Mutations in a minibinder against a Lachnospiraceae thioredoxin-like protein

The target is a thioredoxin-like fold domain-containing protein from Lachnospiraceae, possibly a single domain of it. The site centres on a β-strand near its N-terminus and the flanking loops.

Target sequence: MNLFNLWNKQTENSSNDNEFVNIVEGCELKNVTVVGSSCCKSGYNLYEQLKEIIKESNVAVKLTYTDSIEYASEYGIISKPAIVIDDKVIACNNGIDEKELKELLVC

Starting binder, 89 residues: GSVRLVEFNIRDRRDGKLYRLRSRILYEREGGRVRVHLLEAILYDENGNEIELSAEELERFRRIAERSLDSQSFAREAFDELIERLRRQ

All structures and binding outcomes here are computed predictions, and none is measured experimentally.

The binder's first strand pairs with the target strand, with Leu5, Glu7 and Asn9 making backbone hydrogen bonds along target Glu19, Val21 and Ile23. Its second helix lies against the target loop from Ile23 to Leu29. Every mutation is in the binder, and each variant is made from and compared with the incumbent, the best design so far.

Variant 1. Leu5Ala with Glu7Asp lowers predicted affinity and is not kept. In the incumbent, Leu5 packs against target Trp7 and Glu7 against target Phe20. Shorter side chains may cover these rings less well, but the variant has no reliable pose to confirm this.

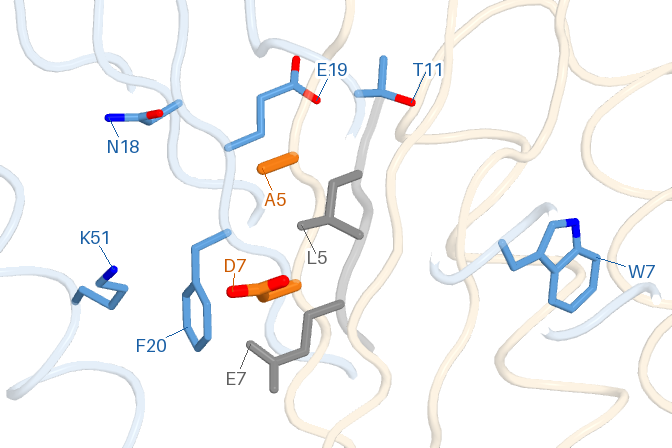
Leu5Ala and Glu7Asp near target Trp7, Glu19 and Phe20, with old side chains gray, new ones orange and target residues blue. The close-ups each come from a single predicted structure, whose polar contacts are dashed; the discussion ignores those that don't recur across predictions.

Variant 2. Asp80Glu, in the second helix, gives lower predicted affinity and is discarded. Asp80 has no consistent target contact, and the variant cannot be placed with confidence, so the contacts do not explain the cost of an extra methylene.

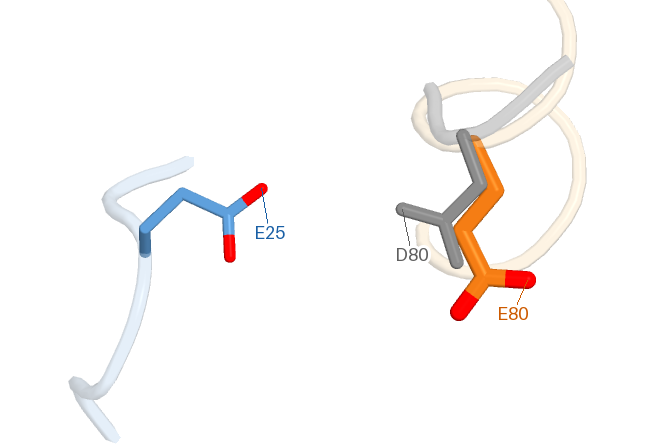
Asp80Glu with target Glu25.

Variant 3. With Val6Asn, predicted affinity is much lower, and the incumbent stays. Val6 sits in the pairing strand against target Glu19, while the variant's placement is uncertain. Asparagine is polar and favors strands less than β-branched valine does, so it probably weakens both the packing and the strand.

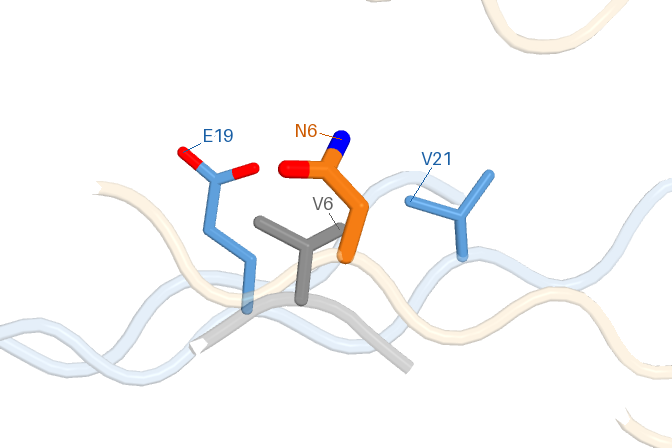
Val6Asn with target Glu19 and Val21.

Variant 4. Leu5Arg with Asn9Gly leaves predicted affinity about the same and is not kept. Arg5 loses leucine's contacts and only grazes target residues 17–19. Gly9 keeps its backbone bonds but lacks asparagine's contacts with target Phe20 and Asn22. The pose shifts, bringing binder Arg11 and Leu18 onto target Lys55, which may offset the losses.

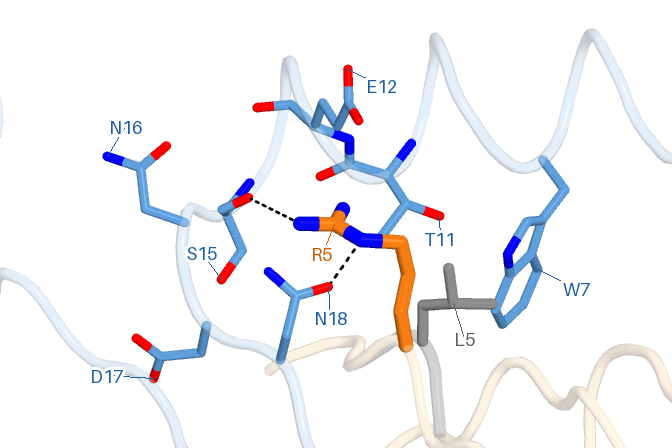
Leu5Arg with target Trp7, Asp17 and Asn18.

Variant 5. Glu7Asp with Arg24Gly lowers predicted affinity, and both are dropped. Arg24 only brushes target Leu3, Leu6 and Gln10, and no dependable pose emerges for the variant. Glycine may loosen the binder's second strand, though the result shared with variant 1 also casts suspicion on Asp7.

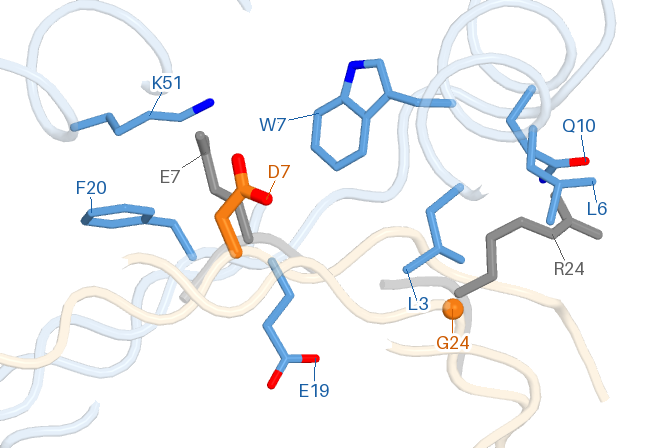
Glu7Asp and Arg24Gly with target Leu3, Leu6, Gln10 and Phe20.

Variant 6. For Arg24Trp with Arg76Lys, predicted affinity is lower, leaving the incumbent in place. Arg76, on the second helix, hydrogen bonds to the backbone of target Val24 and Cys27. Lysine may bridge these less well than a broad guanidinium group, but the pose is uncertain and the bulky tryptophan could also be responsible.

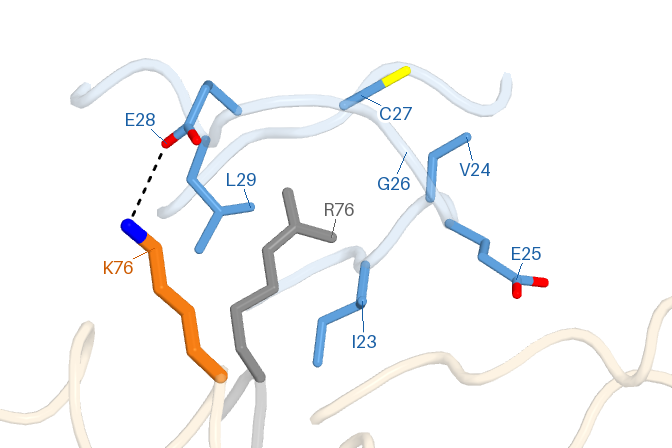
Arg76Lys with the target loop from Ile23 to Leu29.

Variant 7. Val3Asn with Glu40Phe leaves predicted affinity essentially unchanged, and neither is retained. Val3 and Glu40, in the first and third strands, scarcely reach target Asp17 and Leu3, respectively, and their replacements make no lasting contact. Although the pose shifts, both positions appear peripheral.

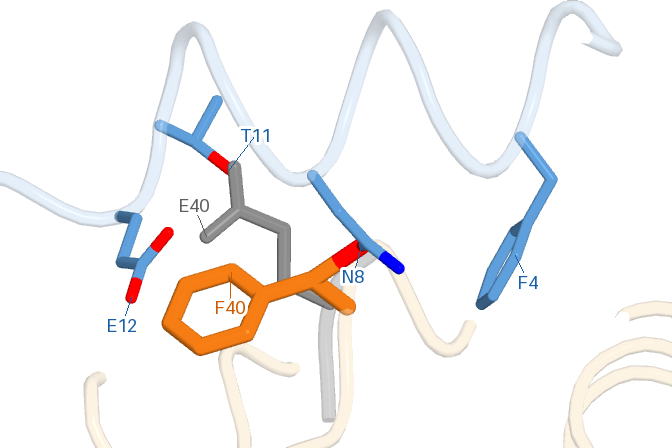
Glu40Phe with target Phe4, Asn8, Thr11 and Glu12.

Variant 8. Gln72Glu gives higher predicted affinity and becomes the incumbent. This second-helix residue still packs against target Leu29 but no longer hydrogen bonds to its backbone. Binder Arg4 gains a salt bridge with target Asp17. Binder Arg76 releases target Val24 and settles against target Ile23, which binder Phe79 leaves. The benefit may be indirect, since the carboxylate itself gains no partner.

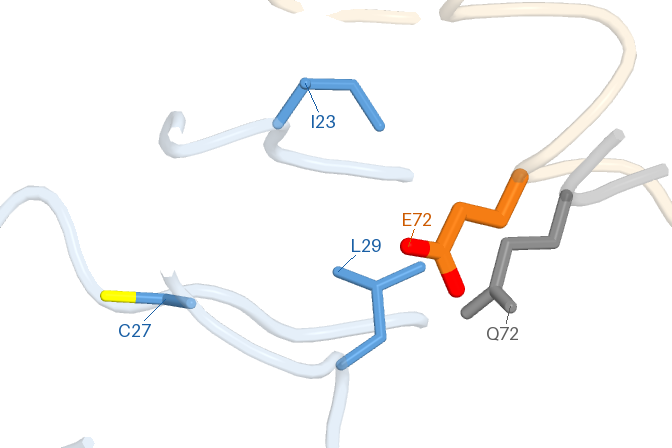
Gln72Glu with target Ile23, Cys27 and Leu29.

Variant 9. Ser23Thr with Val36Met raises predicted affinity, and both are carried forward. These positions in the second and third strands have no steady target contact before or after. The pose shifts, and binder Ser71 gains a hydrogen bond to target Glu19, perhaps through altered packing within the binder.

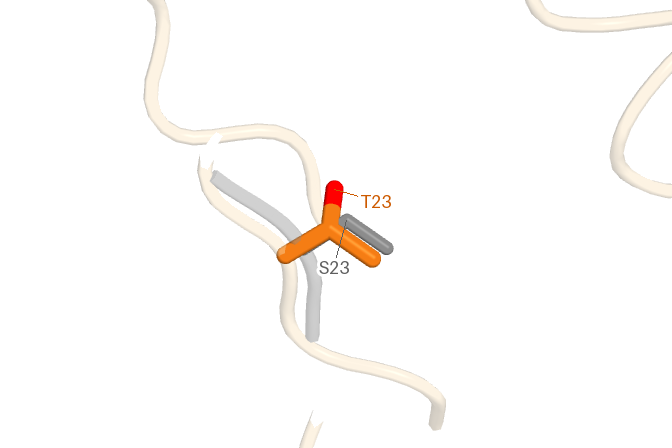
Ser23Thr, with no target residue near enough to draw.

Variant 10. With Glu7Trp and Glu72Val, predicted affinity is much lower, and the pair is rejected. Trp7 keeps the backbone pairing and the packing against target Phe20, but loses the salt bridge that Glu7 now makes with target Lys51. Val72 touches target Leu29 and Lys62 in a shifted pose. Each mutation removes a negative charge near a lysine, so either could account for the decline.

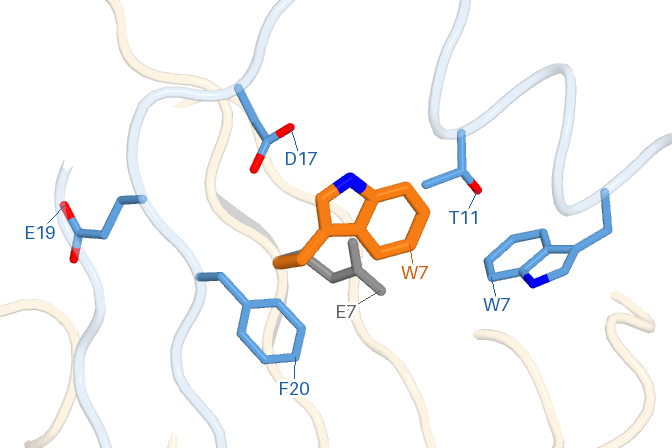
Glu7Trp with target Trp7, Glu19 and Phe20.

Variant 11. Leu5Arg with Glu28Phe yields higher predicted affinity and a new incumbent. Arg5 preserves the backbone bond to target Glu19 and adds packing and a hydrogen bond with target Asn18, whose amide suits a long hydrogen-bond donor. Phe28, in the second strand, has no regular target contact here. The contacts point to Arg5, but neither this variant nor variant 4 isolates it.

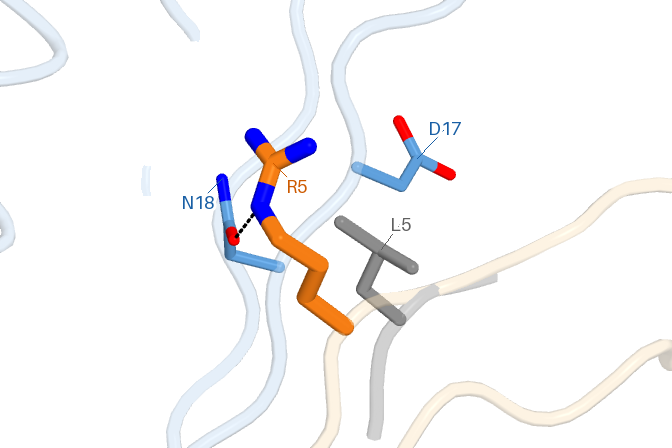
Leu5Arg with target Asp17 and Asn18.

Variant 12. Glu7His, Arg20Tyr, His37Leu and Arg76Thr together lower predicted affinity sharply and are discarded. His7 keeps the backbone bonds but loses target Phe20 and Lys51, and the short Thr76 hardly reaches target Ile23. The pose shifts, separating binder Arg4 from target Asp17. Tyr20 removes a positive charge near target Lys55, but any relief appears outweighed. Position 37 stays outside the interface.

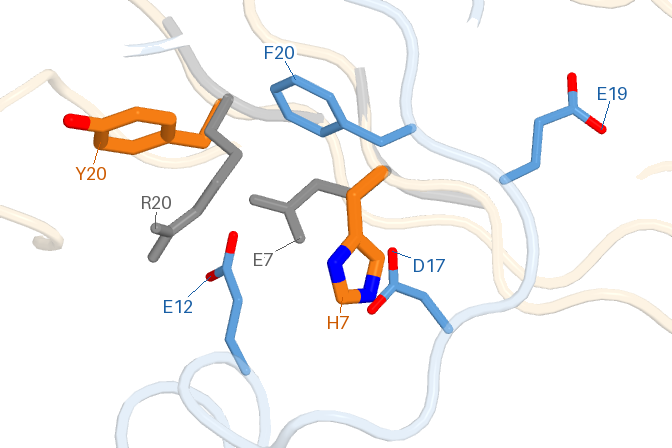
Glu7His and Arg20Tyr with target Asp17, Glu19 and Phe20.

Variant 13. Val6Arg with Phe28Tyr gives much lower predicted affinity, so the incumbent stands. Although Val6 rests against acidic target Glu19, the variant with arginine there has no reliable pose. Together with variant 3, this suggests that position 6 needs a compact, nonpolar side chain, though Tyr28 may contribute.

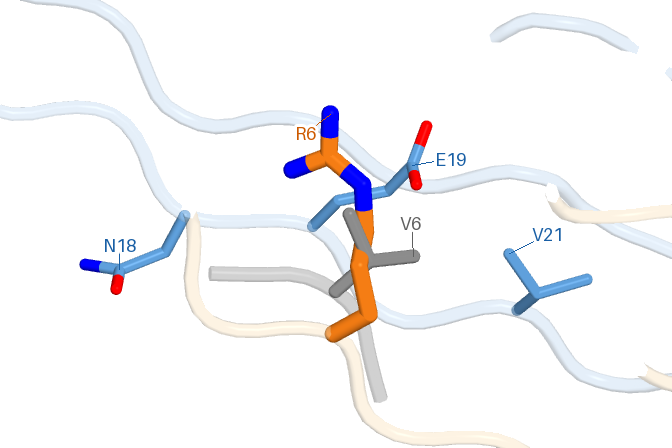
Val6Arg with target Asn18, Glu19 and Val21.

Variant 14. With Gly1Ser, Leu18Thr, Val34Pro and Phe79Gln, predicted affinity is higher, and all are adopted. Phe79 has no steady target contact by this stage, whereas Gln79 packs against target Ile23, as binder Ala75 does again. Binder Asn9 loses its backbone bond to that residue. Ser1 just grazes target Asn13, and Thr18 and Pro34 make no consistent contact. Closer seating of the helix is a plausible cause, but no single mutation can be credited.

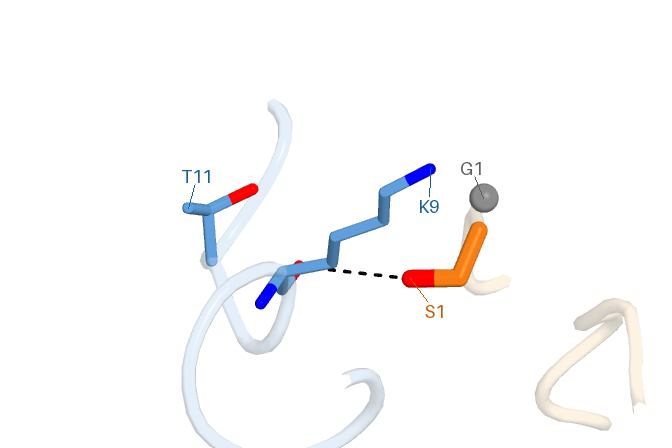
Gly1Ser with target Lys9 and Thr11.

Variant 15. Ser2Asp with Ser71Asn makes predicted affinity much lower and is not kept. Asn71 lacks serine's hydrogen bond to target Glu19, and Asp2 loses a faint contact with target Asn13. The shifted pose adds some first-strand contacts but costs binder Arg4 its packing against target Asp17 and Glu19, and binder Ala75 its packing against target Ile23. Asparagine may fit poorly, or aspartate may be repelled by this acidic stretch.

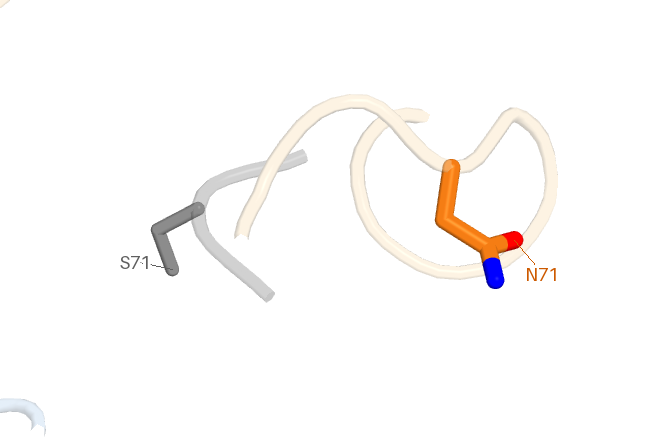
Ser71Asn, with no target residue near enough to draw.

Variant 16. Asp15Thr with Glu57Met makes little difference to predicted affinity, and the incumbent remains. The positions lie in a loop and the first helix, and neither engages the target before or after, consistent with the neutral result.

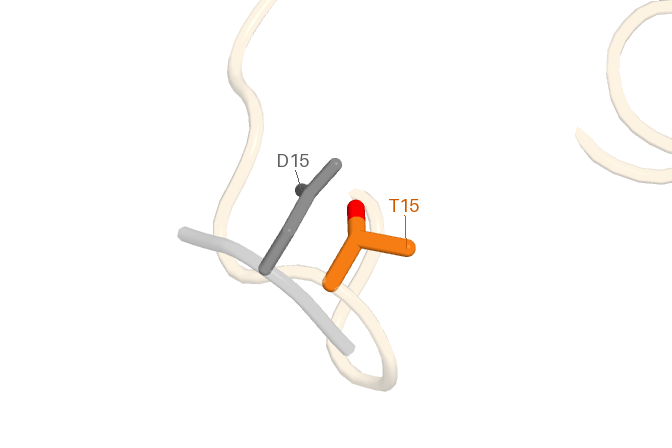
Asp15Thr, with no target residue near enough to draw.

Variant 17. Ser1Pro with Glu72Leu lowers predicted affinity greatly and is rejected. Pro1 loses a marginal contact with target Asn13. Leu72 packs against target Leu29 and Lys62, but the pose shifts and binder Arg76 comes off target Ile23. The parallel with variant 10 suggests that a nonpolar side chain suits this spot near a lysine less well than glutamate, although neither variant changes position 72 alone.

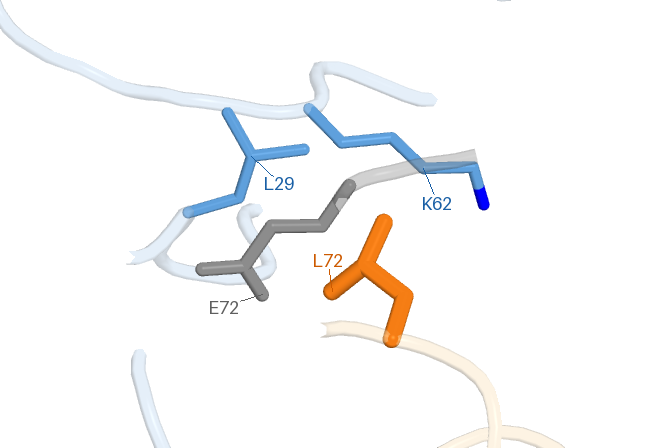
Glu72Leu with target Leu29 and Lys62.

The best design is variant 14, with a confidently modelled interface and much higher predicted affinity than the start. It carries Gly1Ser, Leu5Arg, Leu18Thr, Ser23Thr, Glu28Phe, Val34Pro, Val36Met, Gln72Glu and Phe79Gln.

Final sequence: SSVRRVEFNIRDRRDGKTYRLRTRILYFREGGRPRMHLLEAILYDENGNEIELSAEELERFRRIAERSLDSESFAREAQDELIERLRRQ

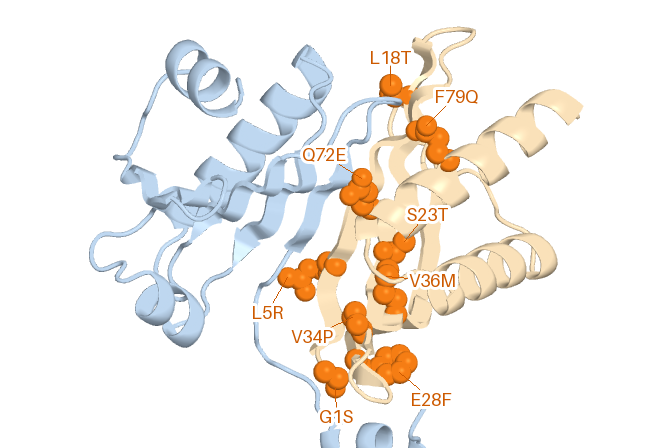
The final complex, with the target pale blue, the binder pale orange and side chains that differ from the start as orange spheres.

The predictions favor a binder strand that pairs with the backbone of target Glu19 and Val21. Along it, they favor a compact nonpolar residue at position 6 and glutamate at 7, long enough to cover target Phe20 and pair with target Lys51. Binder Phe8 covers target Val21, and binder Asn9 meets target Phe20 and Asn22. Acidic target residues are matched by positive charges and hydroxyls: binder Arg4 bridges target Asp17 and Glu19, binder Tyr27 and Ser71 hydrogen bond to the latter, and binder Arg13 pairs with target Glu25. In the final model, binder Arg5 retains only its backbone bond, while binder Phe28 rests against target Leu6.

On the second helix, the predictions favor glutamate at 72 against target Leu29, the only gain traced to a single mutation. Binder Ala75, Arg76 and Gln79 gather around target Ile23, with the arginine also reaching the backbone of target Cys27. The clearest changes to avoid are asparagine at binder position 6 and glutamate at 80. With less certainty, because they come in combinations, the predictions also disfavor arginine at 6, replacing Glu7 or Ser71, nonpolar residues at 72 and shorter side chains at 76.